# An antibody Fv against an FeS cluster biogenesis domain-containing protein

Target, an FeS cluster biogenesis domain-containing protein from Candidatus Yanofskybacteria: MATLVGEIKGINNPELTIEVTGQAAEEIVKILYKNSARGLRIAVKGGGCSGMEYVIQLENGPHPTDTIFSGQIIIRDHVETYTIVIDPKSSAYVKGLQIDWEISNLSPRLVFKNPNARSSCSCGLSFDPKVKT

Starting Fv, heavy and light chains: VH: DVQLQESGPSLVKPSQTLSLTCSVTGDDFYNAAISWIRKFPGNRLEYMGYVNEDGDKGYNPSLKSRISITRDTSKNQYYLDLNSVTTEDTATYYCANYGLSYWGQGTLVTVSA VL: DIVLTQSPATLSVTPGNSVSLSCRASQSIVDRLHWYQQKSHESPRLLIKYASHLVSGIPSRFRGRGRGTRFRLSINSVETEDFGMYFCQQALYNPATFGGGTKLEIK

Computed backbone of the complex, before any changes:
């Protein structure tokens, strides 16, 4: 958290920004390495606490209209990079999004906080077992 | 921080299965998934596929019907099997970590009658 | 599959001079391109990741740039240890693909 917490901009859409905490970045890199994935897709679908829910998928072939974020984190004295992919439909729901890692109690997970949401909901999402493994 | 070493036969006859082993030591973070890559005569590189520590795999579609990449969880070893080889499979074979930042020394495999 | 086209195939240079190697992708890969050096009888060595990020331990005379479909690797003041093969690799789409390489040789 102390090294590279902050805002990252879409490489091909610099008006779109998200925040990724240091703990989340480290865990994202671990997930991508463990699964040999090119990036982590974040999408929004209905059914969450505010009628919308953030979901996570491994990504190995983004569409040209997707927004690509490149983040960096220092792990074991090496700079590691990770990729986040967001489709155009979902991009409307990610302005000001903060991605964090929750270690609380039963199940570590990525959490998604959107301070601009109509009602505050910090909905965590466990990975699909196929993706998680 | 990671060391990788390929081993296996240097000569394989056509129609047989090419079998190689990658032995890995060092940092478990970088060892979570291991890839196989080959370099043909004439310097063309081809990514072959990977296996992760949970046994999930991904293969280059060009090899999908002939390739198997596996892991022995007890030995920190990774295996490449390529079935039904031809002389066109003659190449130097490398194992590497996911990010392709650590590579083995490579092993030349010749497919010849 | 994403095709990466490297040019020139061979580049002859006198040590001390600067060079630039080209890699072109068949479709946009944004900035997800890596550069490797491979000397005779050695494994590939990662030089630059994500188009422009110099890997720790690689000399600062190496510089990468580019986005979309066009990428370049520059070596300022080539040293004798720099001769060998250079490959680009895209890291956005599966399967990973490599360029055909540029051989950097002494003039």
């Amino acid at each position: 958290m102390a090294t590279l917490v902050g805002e990252i901009k879409g490489i091909n859409n610099p008006e779109l920004t998200i925040e990724v905490t240091g703990q989340a970045a480290e865990e994202i890199v671990k997930i991508l390495y463990k699964n040999s994935a090119r990036g982590l897709r974040i999408a929004v679908k209905g059914g969450g606490c505010s009628g919308m829910e953030y979901v996570i998928q491994l990504e190995n072939g983004p569409h040209p209209t997707d927004t690509i974020f490149s983040g960096q984190i220092i792990i074991r004295d090496h700079v590691e990079t990770y990729t986040i992919v967001i489709d155009p439909k979902s991009s409307a729901y990610v302005k000001g999004l903060q991605i964090d890692w929750e270690i609380s109690n039963l199940s570590p997970r990525l959490v998604f906080k959107n301070p601009n949401a109509r009602s505050s909901c910090s909905c965590g999402l466990s990975f699909d077992p196929k993706v998680k493994t | 921080d990671v060391q990788l070493q390929e081993s296996g036969p240097s000569l394989v006859k056509p129609s047989q299965t090419l079998s190689l082993t990658c032995s890995v030591t060092g940092d478990d973070f970088y060892n979570a998934a291991i890839s196989w890559i080959r370099k043909f005569p004439g310097n063309r590189l081809e990514y072959m596929g990977y296996v992760n520590e949970d046994g999930d795999k991904g293969y280059n579609p060009s090899l999908k019907s002939r390739i198997s990449i596996t892991r022995d969880t007890s030995k920190n070893q990774y295996y490449l099997d390529l079935n039904s080889v031809t002389t066109e499979d003659t190449a130097t074979y490398y194992c590497a970590n996911y990010g392709l930042s650590y590579w083995g020394q490579g092993t030349l495999v010749t497919v010849s009658a | 599959d994403i095709v990466l086209t490297q040019s020139p195939a061979t580049l002859s240079v006198t040590p001390g001079n600067s060079v630039s190697l080209s890699c072109r992708a068949s479709q946009s890969i944004v900035d997800r391109l890596h550069w490797y050096q491979q000397k005779s009888h050695e494994s590939p060595r990662l030089l630059i990741k994500y188009a422009s990020h110099l890997v720790s331990g690689i000399p600062s005379r190496f510089r990468g740039r580019g986005r979309g479909t066009r990428f370049r690797l520059s070596i300022n003041s080539v040293e004798t240890e720099d001769f060998g093969m250079y490959f680009c690799q895209q890291a956005l789409y599966n399967p990973a693909t490599f360029g055909g390489g540029t051989k950097l040789e002494i003039k």

The site included a helical stretch of the target around Tyr33 and Lys34, a loop at Asn60 to Pro62, and strands bearing Ser70, Glu80 and Thr81. The heavy chain mainly faced the helix, and the light chain the loop and strands. Numbering runs sequentially along each chain, and antibody residues are marked heavy or light.

All structures were predicted computationally, and the effects of changes were calculated at the modelled interface, not measured. Each round was compared with its parent, the best design up to that point.

## The helix and the Asn60 loop

The first round introduced heavy Y98E in CDR-H3, and predicted affinity decreased. The tyrosine had rested against target Ser36, whereas the variant could not be placed reliably. A negative charge may have been poorly accommodated at this end of the helix.

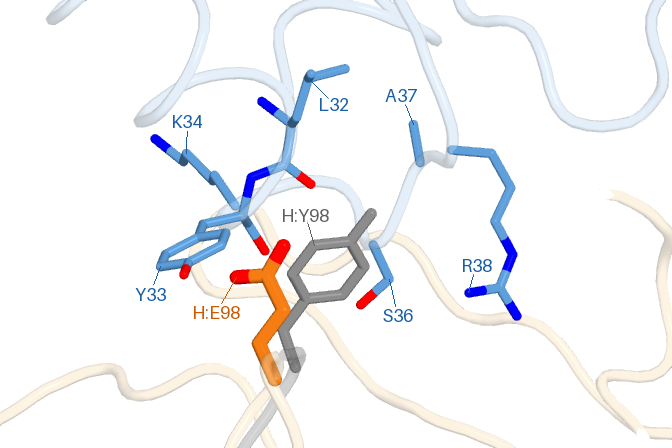
Heavy Y98E overlaid on the parent's pose, with the old side chain in gray, the new in orange, and target residues including Tyr33, Ser36 and Arg38 in blue. The close-ups each come from a single predicted structure, whose polar contacts are dashed; a bond that most other predictions lack is treated as absent in the text.

Heavy F29L in CDR-H1 and heavy Y102V in CDR-H3 together lowered predicted affinity. The phenylalanine had nestled among target Val29, Lys30, Tyr33 and Ile75, while the tyrosine only grazed target His78. No dependable binding geometry emerged. Leucine perhaps filled the largely nonpolar patch less well, although the two changes were not separated.

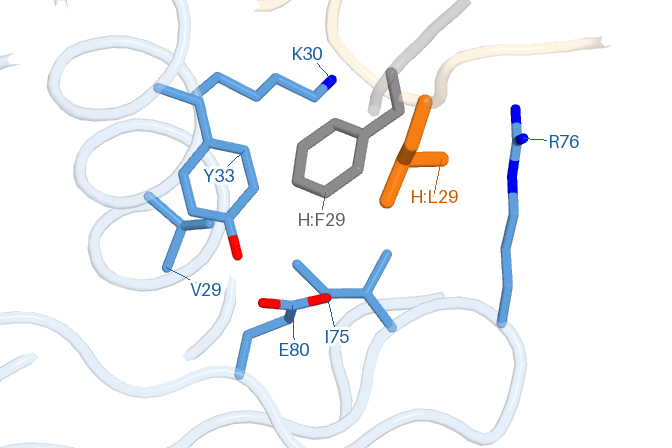
Heavy F29L among target Val29, Lys30, Tyr33 and Ile75.

With light N94S in CDR-L3, predicted affinity fell. The asparagine had hydrogen-bonded to target Arg38 and Asn60, and its backbone had paired with that of Asn60. The variant's placement was uncertain, but serine was probably too short to sustain this network.

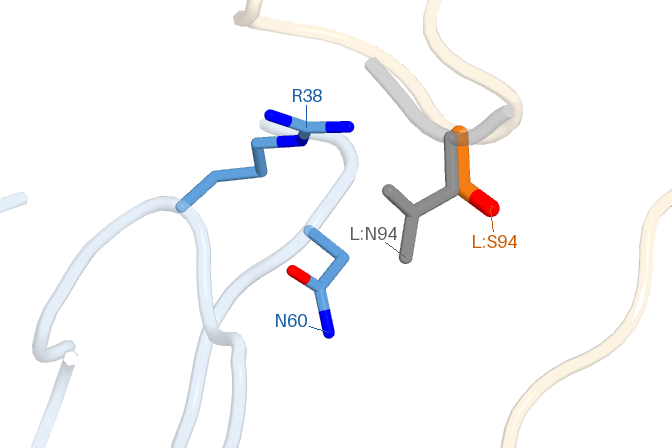
Light N94S on the parent's pose, beside target Arg38 and Asn60.

Combining heavy Y30H in CDR-H1 with heavy Y102F decreased predicted affinity. Heavy Tyr30 had lain against target Tyr33, His78 and Glu80, hydrogen-bonding to the glutamate. A shorter histidine might have missed that bond, but the complex was poorly defined, and removing the hydroxyl at heavy position 102 could also have contributed.

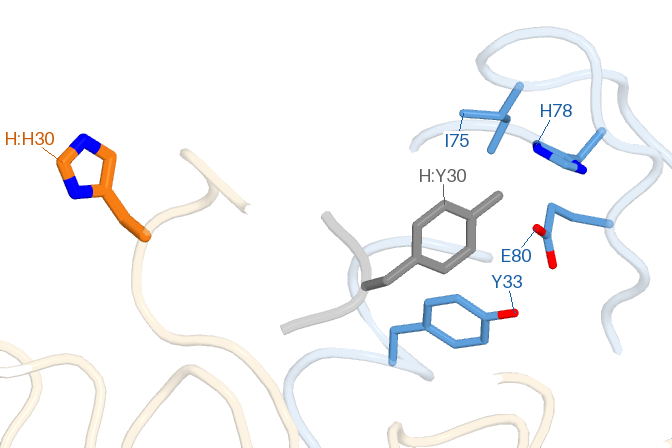
Heavy Y30H on the parent's pose, near target Tyr33, His78 and Glu80.

Heavy Y98S increased predicted affinity and gave a new parent. Serine kept the tyrosine's contact with target Ser36, while also touching Tyr33 and hydrogen-bonding to its backbone. Nearby, heavy Ala33 met target Lys34, heavy Tyr50 met target Asn35, and heavy Tyr47 gained a hydrogen bond to target Ser36. A small, neutral hydrogen-bond donor apparently let the helix settle against the heavy chain better than bulky tyrosine or charged glutamate did.

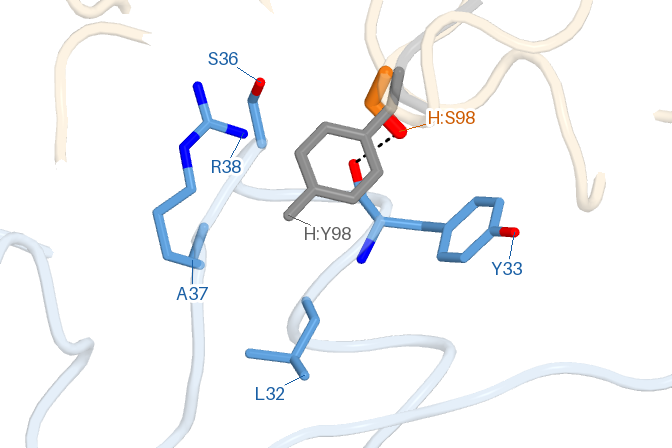
Heavy Y98S beside target Leu32, Tyr33 and Ser36.

## The strands and the heavy-chain loops

The next round paired light R32K in CDR-L1 with light V55L in CDR-L2; predicted affinity rose, and both were kept. Arginine had hydrogen-bonded to target Ser70 and Thr83, whereas lysine bonded to Ser70 and Thr81. Light position 55 made no persistent contact before or after. Light Tyr50 gained packing and a hydrogen bond with target Glu80, and light His53 reached target Val79. Meanwhile, heavy Asp27 lost its salt bridge to target Arg76, and heavy Tyr30 left target His78. A closer fit of CDR-L2 to the strand may have outweighed these losses, though neither change could be credited alone.

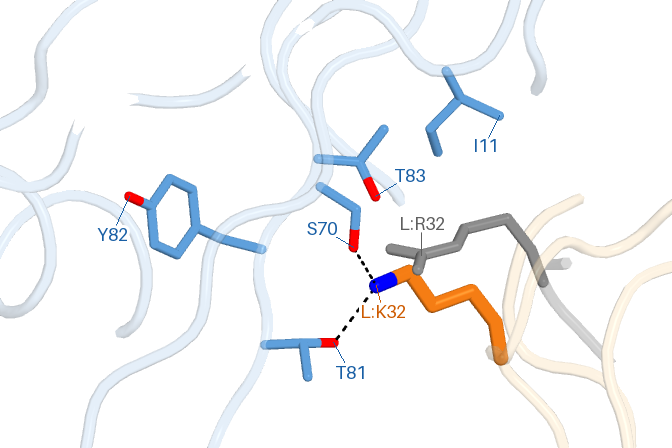
Light R32K facing target Ser70, Thr81 and Thr83.

Heavy I34W in CDR-H1 raised predicted affinity and was carried forward. Neither side chain touched the target consistently, so the effect was presumably indirect, with the larger ring adjusting how the loops were supported. Light Asn94 gained a hydrogen bond to the backbone of target Ser36, and the salt bridge from heavy Glu53 to target Lys34, seen in the starting design, reappeared. Contact with target Val29 passed from heavy Phe29 to heavy Tyr30.

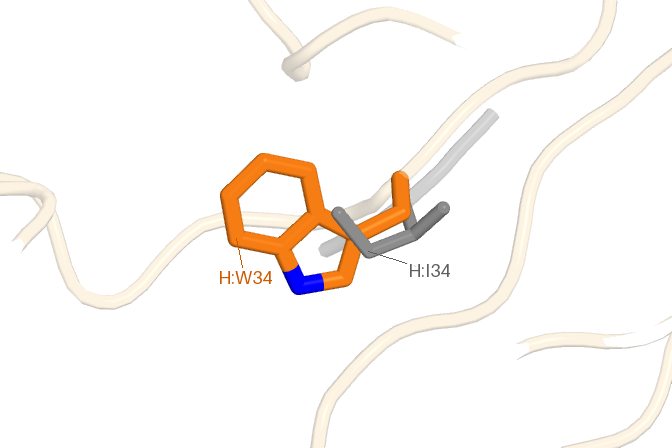
Heavy I34W, with no target residue near enough to be drawn.

After heavy G99L in CDR-H3, predicted affinity decreased. Leucine pressed against target Tyr33, which glycine had scarcely reached, and heavy Asn52 gained a hydrogen bond to target Asn35. However, light Tyr50 lost its hydrogen bond to target Glu80, heavy Tyr30 its contact with target Val29, and heavy Glu53 its salt bridge. The added bulk may have bought a local contact at the expense of the wider fit.

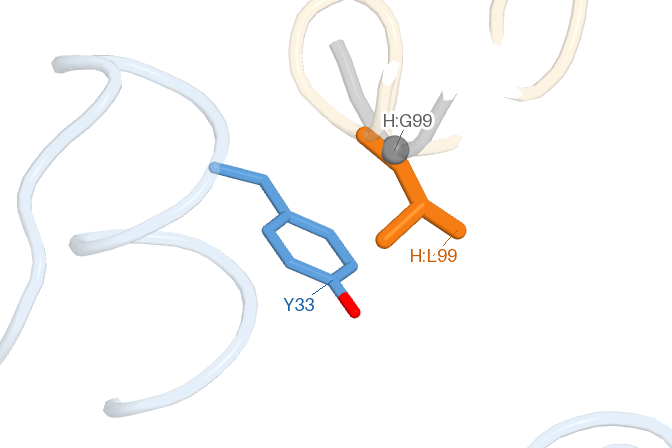
Heavy G99L next to target Tyr33.

## CDR-L3 and the Pro62 loop

Light Y50L in CDR-L2, made with light N94P, produced a large decrease in predicted affinity. The tyrosine had covered target Glu80 and Thr81 and hydrogen-bonded to Glu80, while the asparagine had bonded to target Ser36, Arg38 and Asn60. No reliable complex was obtained. Leucine lacks a hydroxyl, and proline has neither a polar side chain nor a backbone NH, so either change could have broken these interactions.

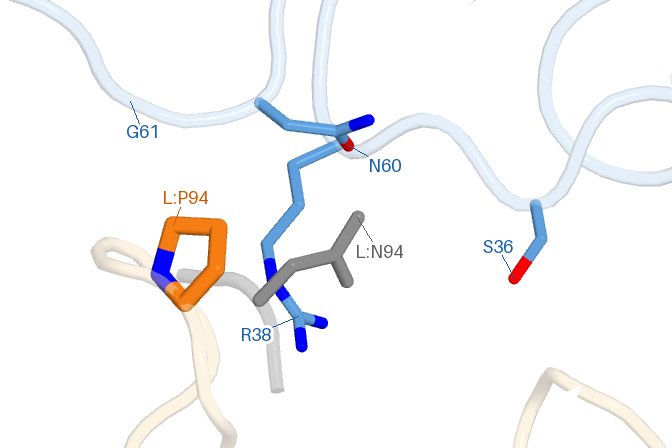
Light N94P near target Ser36, Arg38, Asn60 and Gly61.

Light Y93R, on its own, sharply reduced predicted affinity. The tyrosine had lain over target Gly61 and Pro62 and hydrogen-bonded to the proline's backbone; arginine's contacts could not be established. Glycine and proline offer a good surface for an aromatic ring, and a flexible, charged side chain was probably a poor substitute.

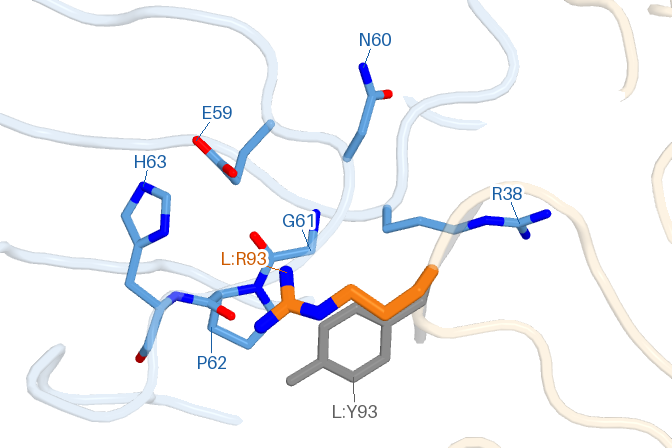
Light Y93R on the parent's pose, beside target Asn60, Gly61, Pro62 and His63.

When heavy D27R in CDR-H1 was combined with light Y93V, predicted affinity dropped steeply. The variant had no well-defined position on the target. Since heavy Asp27 no longer held a stable contact in the parent, loss of the ring over target Gly61 and Pro62 was the likelier cause, although the charge reversal could not be excluded.

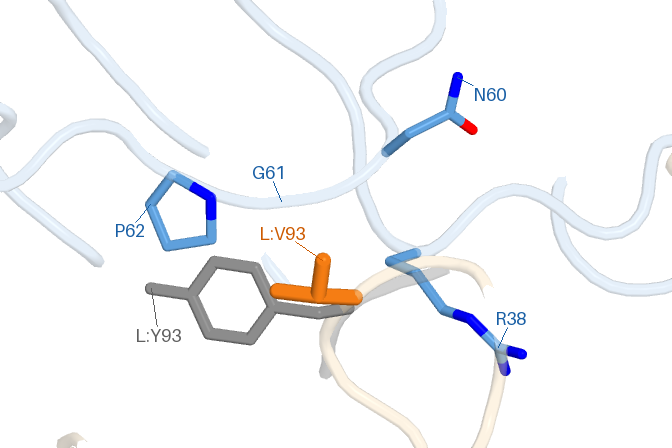
Light Y93V on the parent's pose, near target Arg38, Asn60, Gly61 and Pro62.

## CDR-H1, CDR-H2 and the light-chain loops

Heavy N31I in CDR-H1 left predicted affinity about the same, and the parent was retained. Neither residue engaged the target steadily. Heavy Phe29, Tyr30 and Ser98 lost packing against target Arg76, Val29 and Tyr33, respectively, without evident cost.

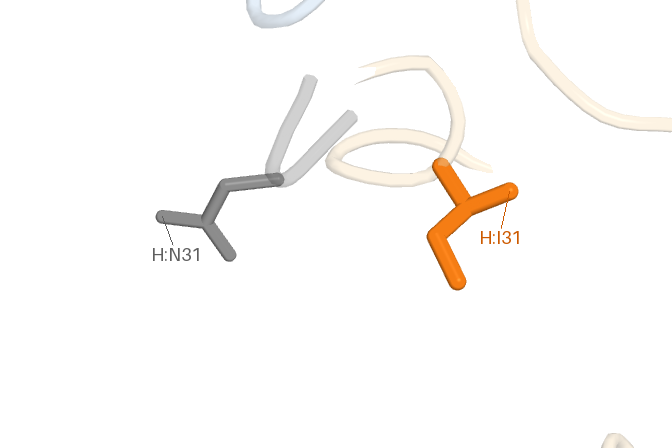
Heavy N31I, with the parent overlaid on the new pose and no target residue close enough to show.

Heavy D56N in CDR-H2 and light V30I in CDR-L1 jointly increased predicted affinity, and both entered the parent. Heavy position 56 still only brushed target Asn35, and light position 30 still leaned on target Ile11. Heavy Asn52 gained a hydrogen bond to target Asn35, while heavy Tyr30 parted from target Val29. Fuller hydrophobic packing by isoleucine or the removal of a charge near Asn35 could have helped, but the contacts did not distinguish between them.

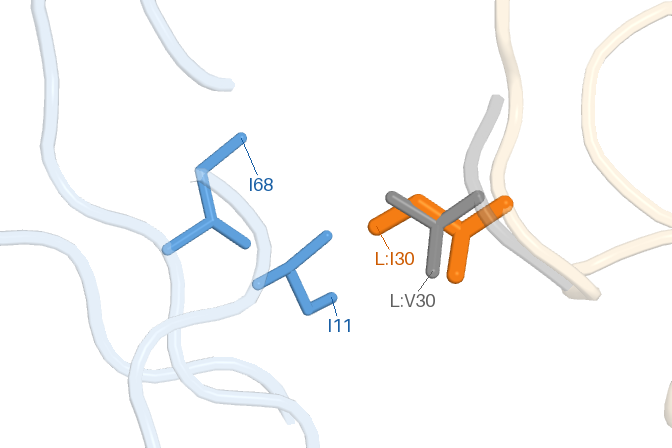
Light V30I beside target Ile11 and Ile68.

Heavy Y30H and light Y93R were then tried together, and predicted affinity decreased greatly. The heavy-chain tyrosine had engaged target Tyr33 and Glu80, and the light-chain tyrosine target Gly61 and Pro62. The new complex was too uncertain to interpret. Light Y93R had already caused a large loss alone, so the histidine's share remained unknown.

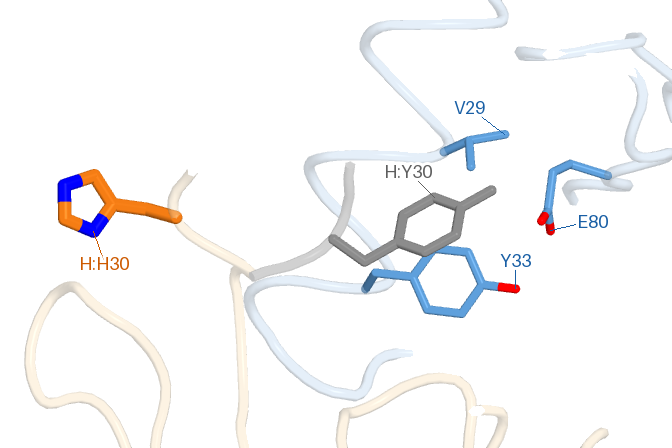
Heavy Y30H on the parent's pose, near target Val29, Tyr33 and Glu80.

With heavy E53Q in CDR-H2, predicted affinity was essentially unchanged, and the change was not kept. Glutamate had packed against target Lys34 and formed a salt bridge with it, whereas glutamine made no lasting contact. The bridge appeared dispensable, perhaps because heavy Asp54 also paired with that lysine.

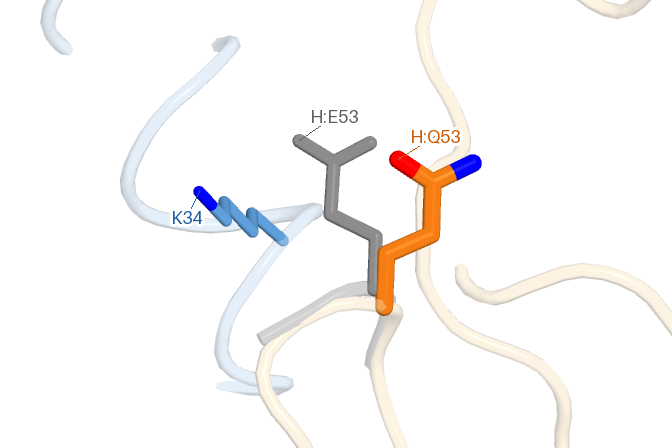
Heavy E53Q beside target Lys34.

## The interface as a whole

The best design carried heavy I34W, D56N and Y98S with light V30I, R32K and V55L. Its predicted affinity was far higher than that of the starting Fv, and its interface was modelled with confidence.

Best design: VH: DVQLQESGPSLVKPSQTLSLTCSVTGDDFYNAAWSWIRKFPGNRLEYMGYVNEDGNKGYNPSLKSRISITRDTSKNQYYLDLNSVTTEDTATYYCANSGLSYWGQGTLVTVSA VL: DIVLTQSPATLSVTPGNSVSLSCRASQSIIDKLHWYQQKSHESPRLLIKYASHLLSGIPSRFRGRGRGTRFRLSINSVETEDFGMYFCQQALYNPATFGGGTKLEIK

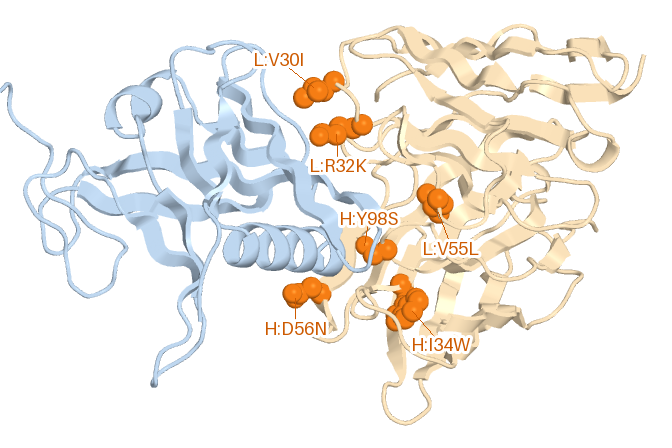
The whole final complex, with the target in pale blue, the binder in pale orange, and side chains that differ from the start as orange spheres.

On the light chain, the predictions favored tyrosine at position 93 over target Gly61 and Pro62, and asparagine at 94 to bond with target Ser36, Arg38 and Asn60. The preferred design also presented light Lys32 and Tyr50 as hydrogen-bond partners for the strands, light Lys49 as a counter-charge to target Glu80, and an aliphatic side chain at light position 30 against target Ile11.

On the heavy chain, they favored a small, neutral donor at position 98 and tryptophan at 34, behind the contact surface. Heavy Phe29 and Tyr30 supplied aromatic packing and seemed worth keeping, although each was replaced only alongside another change. Acidic residues in CDR-H2 met target Lys34, but the charge at heavy position 53 appeared optional. The predictions argued against glutamate at heavy position 98, leucine in place of heavy Gly99, and above all changes that stripped CDR-L3 of its aromatic ring or its hydrogen-bond network.